# Fitting a helical minibinder to an archaeal Sm domain protein

The surface this binder covers is a stretch of strands with adjoining loops on an Sm domain-containing protein from Archaea. It mixes exposed nonpolar side chains with lysines, glutamates and asparagines.

The target sequence: MSIRLYNTELQTLIDKIVKVYCDDDKYFVGQLKGVSEDSNLILVNVKNEKSKEFPKILLKSSFYNYVSVEEEPFPMQALAERISKIFSKGHVNYIPEQNVISILNGKIIVDENGVRGSGPSADRVKKIFEQFKMDLE

The starting minibinder, 76 residues long: SELTPEEKNLSDYKFRIRLVGNYYGQRYEKASAGVSDPGEKQRIYEREAQAYQRYLRRLRRRYLRERRRIRRRARQ

Backbone model:
């Protein structure tokens, strides 16, 4: 079960910019495009520790130690989690296809540039958003 | 033949600019898929362009901070 949970978590990183750490200070930075059942990785637009670039790397799970998100351009899931602390379960939904957070069945919409909506709930979300942006700097 | 620390830092900076640019390009294509209204497409484009520019400012700060550290180290 832990291997399936690990692989499920790894799949959530697909399309993100990741750094894959190998032995002897070797690593790859690129966009994750695929994860096999055995946690083998497909990376595209890749650069290694010697600044050599590769259009694509297929990496077996036995050749890497761990994977981190190198940096999310704007971590929408983390913002959604912070907003969720103020609202009831199910009222805060991250929509990956549109890269937005929908709050109160779409009455408040958050993207990385701002918050759309009105009223006291929207004002609270706007304050969280602005503080979150400041914390990223 | 090997890159100096300053050359590596610049190379990494340029690489990340391209990688993030491709990522935001993909986001625009995804967000604007099926959108026929030119005004709405333009608003989506501007939204994504602003987000990309915000991220570029973070990359530039990171690059300049690391360049300063490398130059301090080289001075002994």
């Amino acid at each position: 079960m832990s291997i399936r949970l690990y692989n499920t978590e790894l799949q959530t990183l697909i399309d993100k910019i990741v750094k894959v750490y190998c032995d002897d200070d070797k690593y790859f930075v690129g966009q994750l495009k695929g994860v096999s059942e055995d946690s083998n990785l497909i990376l595209v637009n890749v650069k290694n520790e010697k600044s050599k670039e590769f259009p694509k790397i297929l990496l077996k799970s036995s050749f890497y130690n761990y994977v981190s998100v190198e940096e999310e351009p704007f971590p929408m899931q983390a913002l959604a989690e912070r907003i969720s602390k103020i609202f009831s379960k199910g009222h805060v939904n991250y929509i990956p296809e549109q890269n937005v957070i929908s709050i109160l069945n779409g009455k408040i919409i958050v993207d990385e540039n701002g918050v759309r909506g009105s009223g006291p709930s929207a004002d609270r979300v706007k304050k969280i958003f602005e503080q979150f942006k400041m914390d990223l700097e | 033949s090997e890159l100096t620390p300053e050359e590596k830092n610049l190379s990494d900076y340029k690489f990340r600019i391209r990688l993030v640019g491709n990522y935001y390009g993909q986001r625009y294509e995804k967000a604007s898929a099926g959108v026929s209204d030119p005004g709405e497409k333009q608003r989506i484009y501007e939204r994504e362009a602003q987000a990309y520019q915000r991220y570029l400012r973070r990359l530039r700060r990171r690059y300049l901070r690391e360049r300063r550290r490398i130059r301090r180290r080289a001075r002994q």

The binder's first helix lies across target residues I17, V29 and N45 to K47, while its second helix meets the loops bearing target E71, E112 and N113. Every structure and outcome here is a computational prediction, and none comes from an experiment. Each variant is made from, and compared with, the working design, meaning the best design so far.

## The target loop at N113

What does Q50R+R54Q do in the binder's second helix? It strengthens the modelled interaction. Binder Q50 only grazes target N113, whereas R50 rests against it. Binder Q54 keeps a hydrogen bond to N113 and gives up one to the backbone of target E112, but it also removes a positive charge near target K133. Either closer packing or reduced repulsion could be responsible. Both substitutions enter the working design.

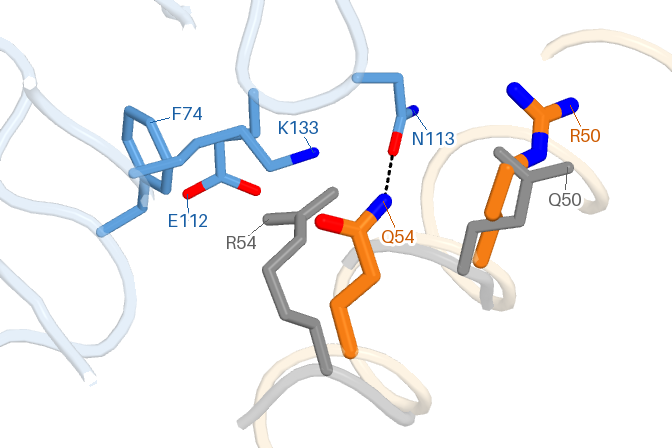
Q50R+R54Q, with old side chains in gray, new ones in orange, and target F74, E112, N113 and K133 in blue. Dashes in these pictures mark polar contacts in a single prediction; a bond that most other predictions lack is treated as absent in the text.

Does it matter which positive side chain the binder carries in R47K? The modelled interaction is about the same. A backbone hydrogen bond with target N113 gives way to a salt bridge with target D111, plausibly an even trade. The working design keeps R47.

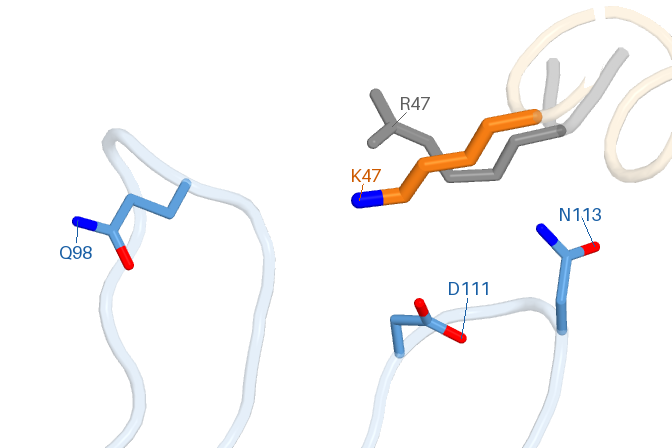
R47K beside target Q98, D111 and N113.

## The target's strands and the surface beyond them

How does the first helix respond to S11G+N22G? The modelled interaction gets weaker, and the pair is dropped. Binder G11 retains the backbone hydrogen bond to target K47 but lacks the one made by serine's hydroxyl, and position 22 loses its faint contact with target N45. Glycine also tends to destabilize helices, which may add to the cost.

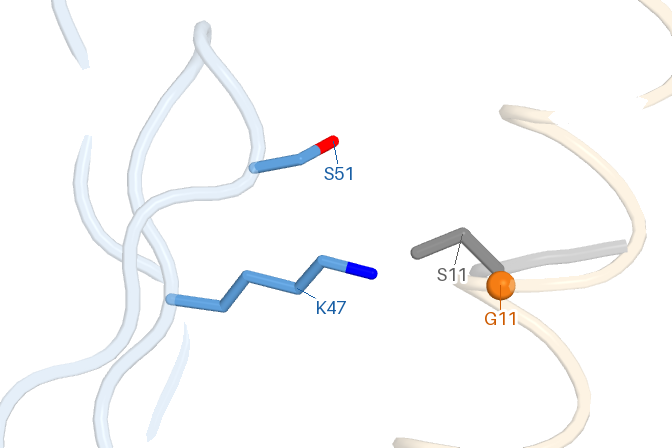
S11G near target K47 and S51.

What follows when D12Q+L19E moves a negative charge along that helix? The modelled interaction becomes far weaker. This variant cannot be placed reliably on the target, so only the old contacts offer clues. Binder D12 forms a salt bridge with target K47, and binder L19 lies against target I17. Removing a charge pair and putting a carboxylate on a nonpolar patch could both hurt.

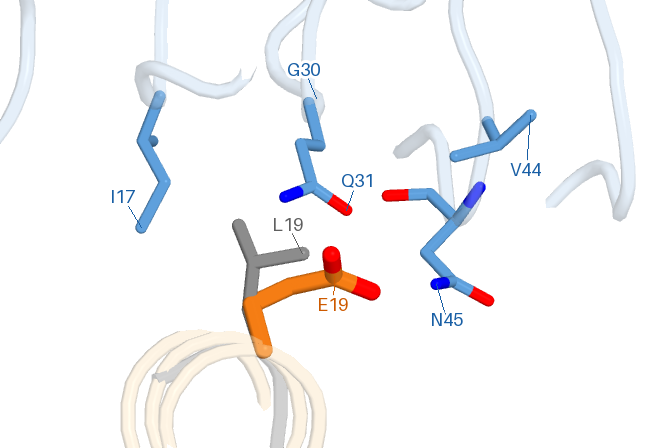
L19E laid onto the earlier design's pose, among target I17, G30, Q31, V44 and N45.

Where does K8V+A51Y lead? It leaves the modelled interaction roughly level, and neither substitution is kept. Binder position 8 loses its hydrogen bond to the backbone of target E49, while position 51 moves from target E112 to P75. The binder settles differently, gaining contacts with target D15, G30 and E53 and shedding others with E70 and P73. The gains and losses appear to cancel.

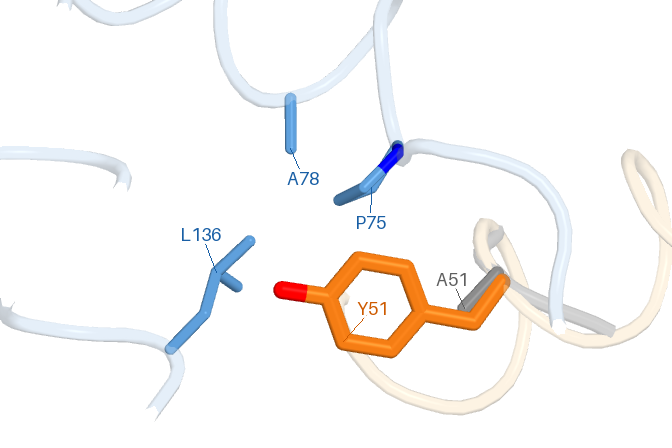
A51Y with target P75, A78 and L136, the old binder laid onto the new pose.

What comes of exchanging charge for a nonpolar side chain with R61L? A weaker modelled interaction results. Binder R61 makes a salt bridge with target E137, which leucine scarcely reaches, and binder R58 loses contact with that glutamate too. The charge pair probably contributes, and R61 stays.

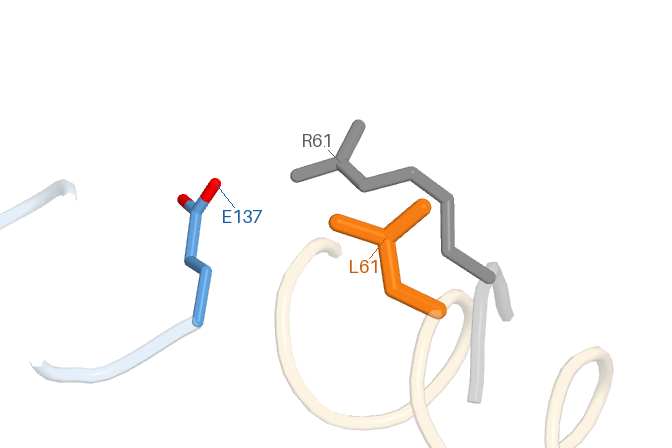
R61L opposite target E137.

And if two side chains are shortened, as in L19G+Q54N? The modelled interaction weakens sharply. Binder G19 is left with only a trace of leucine's contact with target I17, and binder N54 loses glutamine's hydrogen bond to target N113. An uncovered nonpolar patch is a reasonable suspect, although this variant cannot separate the two losses.

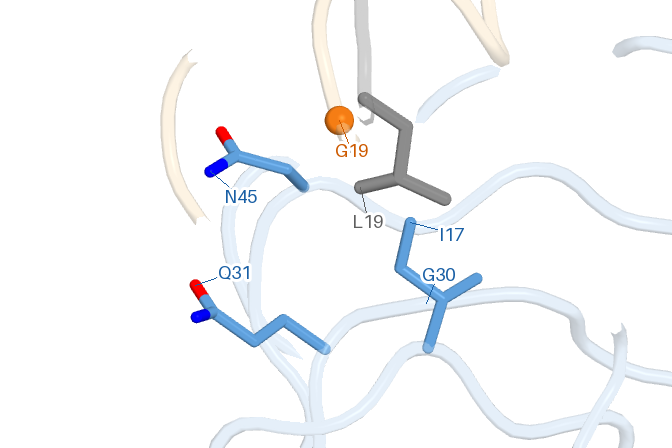
L19G facing target I17, G30, Q31 and N45.

## Around target I17 and E97

What happens with a new tyrosine on each helix, V20Y+R50Y? The modelled interaction grows stronger. Where binder V20 touches target P73, Y20 lies against I17 and hydrogen bonds to the backbone of E71, a combination suited to a ring tipped with a hydroxyl. Binder position 50 leaves target N113 for E97, Q98 and N99. The whole binder also repositions, bringing its Y23 onto target I17 and its F15 onto target E53, so neither tyrosine can take sole credit. Both are carried forward.

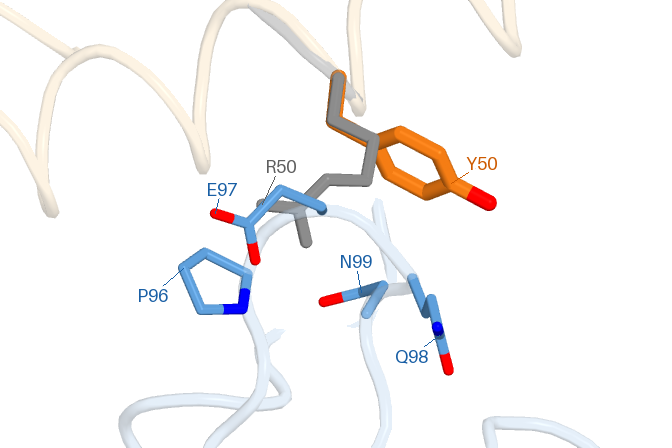
R50Y with target P96, E97, Q98 and N99, the old binder superimposed on the new pose.

How interchangeable are the nonpolar residues in F15M+L19I? The swap makes the modelled interaction much weaker. Binder F15 spans target V29, N45, V46, K47 and E53, but M15 finds no lasting partner. Binder I19 still meets target I17, though the binder moves and its Y23 comes off that residue. Loss of the broad ring may explain this, as may isoleucine's different branching.

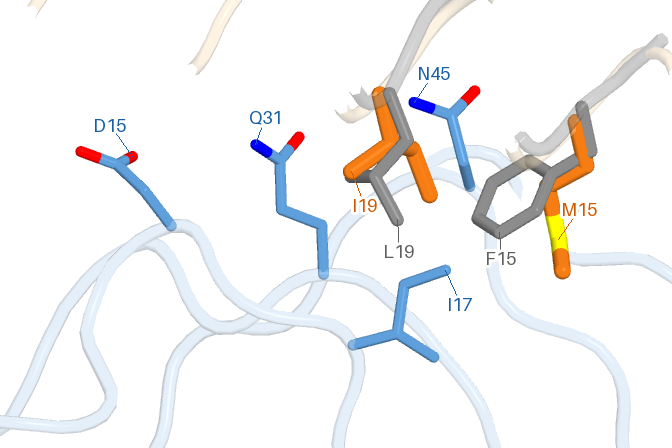
F15M+L19I with target D15, I17, Q31 and N45, the old binder laid onto the new pose.

What is the effect of L19M+E46F? The modelled interaction loses strength. Binder M19 reaches target V29 and G30 as well as I17, and binder F46 rests on target E97 in place of a repelling glutamate. Both changes look helpful, so the contacts do not explain the result.

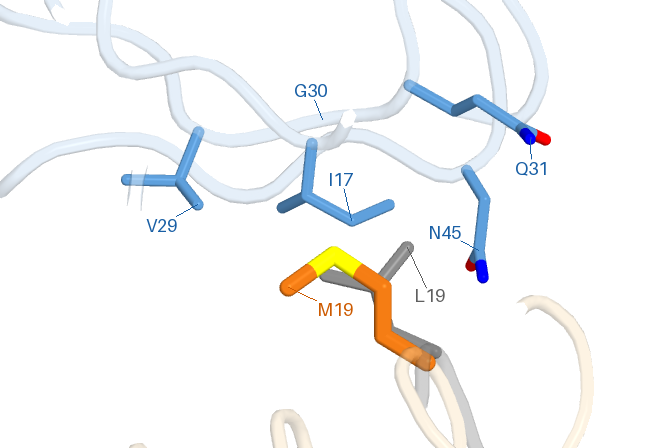
L19M among target I17, V29, G30, Q31 and N45.

How does E46H+Y50V play out beside target E97? There is little change in the modelled interaction, and the working design stays as it is. Binder H46 removes the negative charge near E97, while binder V50 gives up most of tyrosine's contact with target E97 to N99. The effects may offset each other, or this edge may simply count for little.

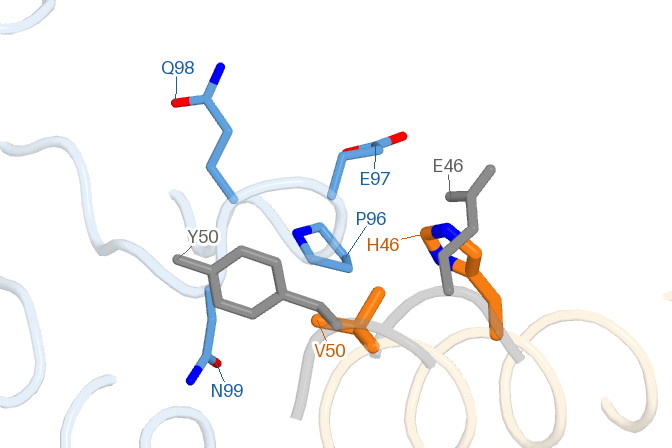
E46H+Y50V next to target P96, E97, Q98 and N99.

## The face of the binder's first helix

What does R16Y do on its own? The modelled interaction gets stronger. Binder R16 forms a salt bridge with target E70, whereas Y16 settles against target V29 and K47. Nearby, binder D12 draws against K47, while binder S11 loses its hydrogen bonds to it and binder F15 leaves V29. A ring covering valine and the hydrocarbon stem of lysine seems to be worth more than the polar contacts surrendered. Y16 joins the working design.

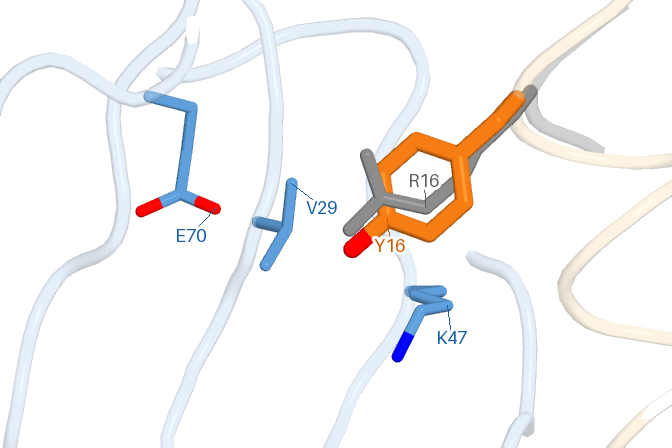
R16Y with target V29, K47 and E70.

What about a ring one helical turn along, with L19F? Here the modelled interaction turns far weaker. Binder F19 keeps target I17 and adds G30, Q31 and N45, but binder Y16 loses target V29 and binder Y23 loses I17. This single substitution shows that position 19 is sensitive. The ring probably fits at its neighbours' expense, so a longer list of contacts for one residue can mislead.

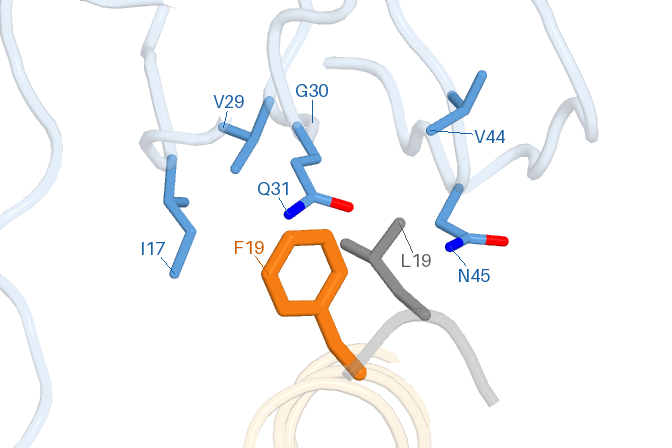
L19F surrounded by target I17, V29, G30, Q31, V44 and N45.

Does an added hydroxyl, F15Y, make a difference? The modelled interaction holds about steady. Binder Y15 preserves phenylalanine's contacts, touches target V29, and hydrogen bonds to the backbone of V29 and N45. Those bonds may only repay the cost of taking the hydroxyl out of water. F15 is retained.

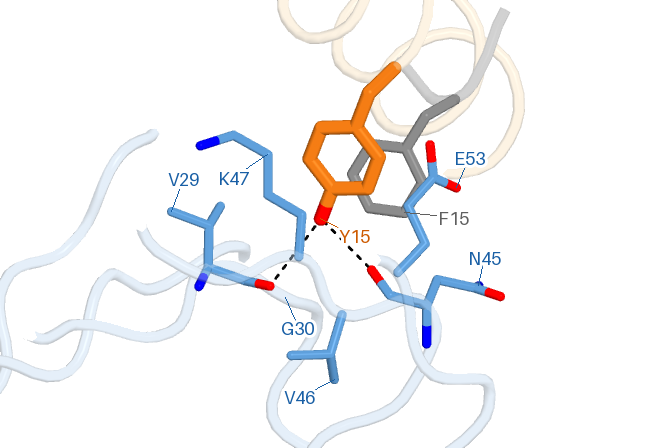
F15Y against target V29, G30, N45, V46, K47 and E53.

What happens when Y20D+Y23L replaces two neighbouring tyrosines? The modelled interaction is far weaker, and no dependable bound arrangement emerges. In the working design both rings lie on target I17, and binder Y20 also meets target E71. Aspartate would offer little nonpolar surface and could repel that glutamate, though the share due to Y23L is unknown.

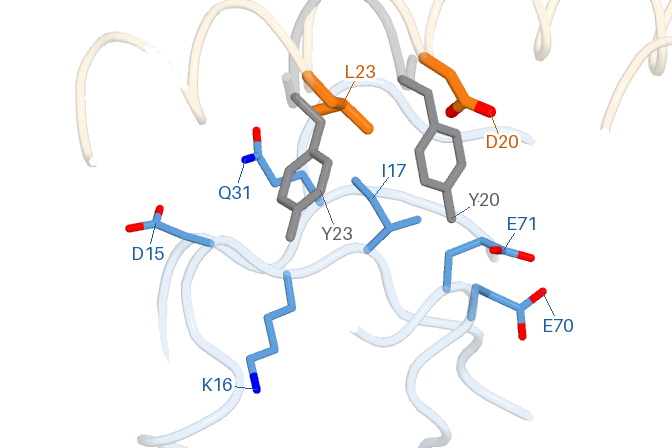
Y20D+Y23L laid onto the earlier design's pose, near target D15, I17, Q31, E70 and E71.

How does the combination L19F+Q26E fare? It greatly weakens the modelled interaction. Binder F19 again spreads onto target G30, Q31 and N45 as binder Y23 leaves I17. Binder E26 loses glutamine's hydrogen bond to Q31, and the displaced binder breaks the salt bridge between its R58 and target E71. Because L19F alone is so costly, little can be concluded about Q26E.

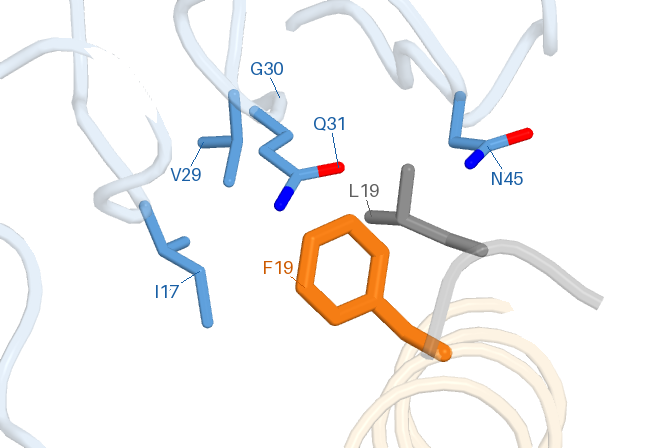
L19F beside target I17, V29, G30, Q31 and N45.

And with a ring taken from each helix, in F15M+Y55S? The strength of the modelled interaction falls steeply. Binder M15 touches target V29 and K47 but misses N45, V46 and E53, while binder S55 only skims target E71, where tyrosine sits snugly. Both variants containing F15M fare badly, which suggests a need for the ring at 15 without isolating it.

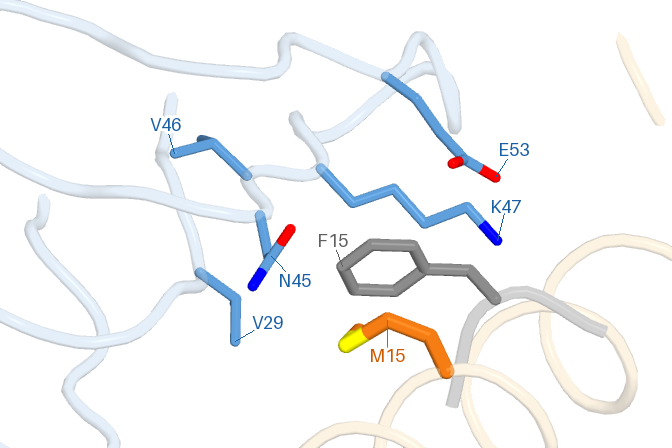
F15M with target V29, N45, V46, K47 and E53.

## The strand bearing target E53

What does E2Q+R18W bring? The modelled interaction comes out weaker. Binder position 2 lies in a loop and has no persistent target partner as either residue. Binder R18 pairs with target E53, and W18 trades that salt bridge for contact with target N45. The lost charge pair is the likelier cause.

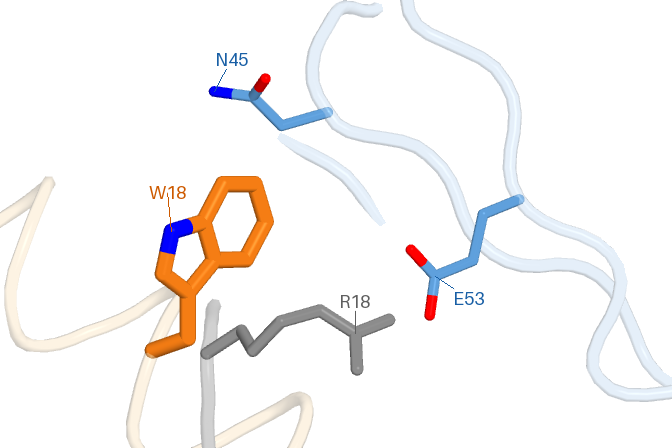
R18W near target N45 and E53.

What is the result of R18Y+Y23F? A much weaker modelled interaction follows. Binder Y18 also exchanges the E53 salt bridge for contact with target N45, while binder F23 keeps target I17 and adds E71 as the binder repositions. The missing salt bridge and the missing hydroxyl at 23 may both matter, but the contacts do not account for the size of the drop.

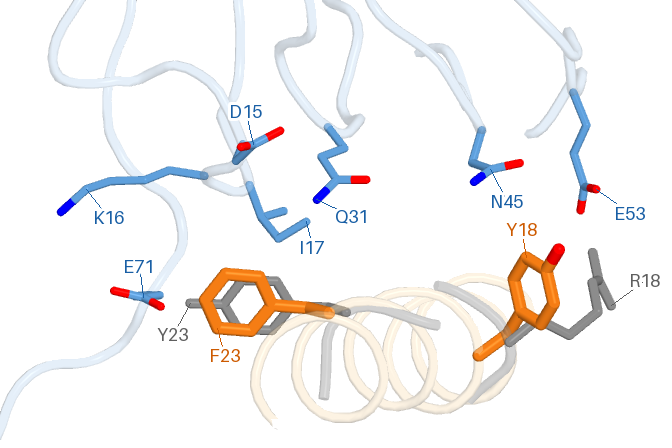
R18Y+Y23F among target I17, Q31, N45, E53 and E71.

## The whole interface

The best design overall carries R16Y+V20Y+Q50Y+R54Q relative to the start. Its modelled interaction is far stronger than the starting design's, and its interface is predicted with confidence.

Its sequence: SELTPEEKNLSDYKFYIRLYGNYYGQRYEKASAGVSDPGEKQRIYEREAYAYQQYLRRLRRRYLRERRRIRRRARQ

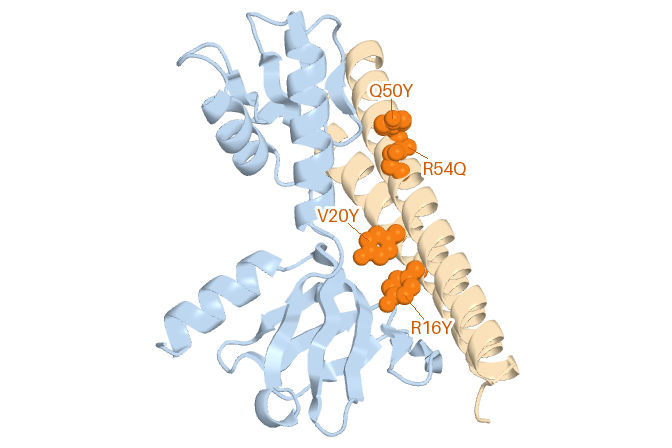
The final complex, with the target in pale blue, the binder in pale orange, and side chains that differ from the start as orange spheres.

The predictions favor a first helix that lays aromatic rings around a leucine on the target's strands. Binder position 15 takes phenylalanine or tyrosine over target N45 to K47, and binder Y16 covers target V29 and K47. Binder L19, Y20 and Y23 gather on target I17. Every variant that replaces L19 has a weaker modelled interaction, although only phenylalanine is tested alone.

Around this center, the predictions favor complementary charges: binder D12 with target K47, binder R18 with target E53, and binder R58 and R62 with target E71. Arginine is also preferred to leucine at binder position 61. On the second helix, Y55 rests against target E71, and Y50 and Q54 end up against target N113, while binder positions 47, 50 and 51 appear more tolerant of change.

The predictions argue against shrinking, enlarging or charging binder position 19. With less certainty, because the substitutions come in pairs, they also argue against glycine in the first helix, removing the rings at 15, 20, 23 or 55, and trading R18 for an aromatic residue. New contacts are most promising when the cluster on target I17 stays intact.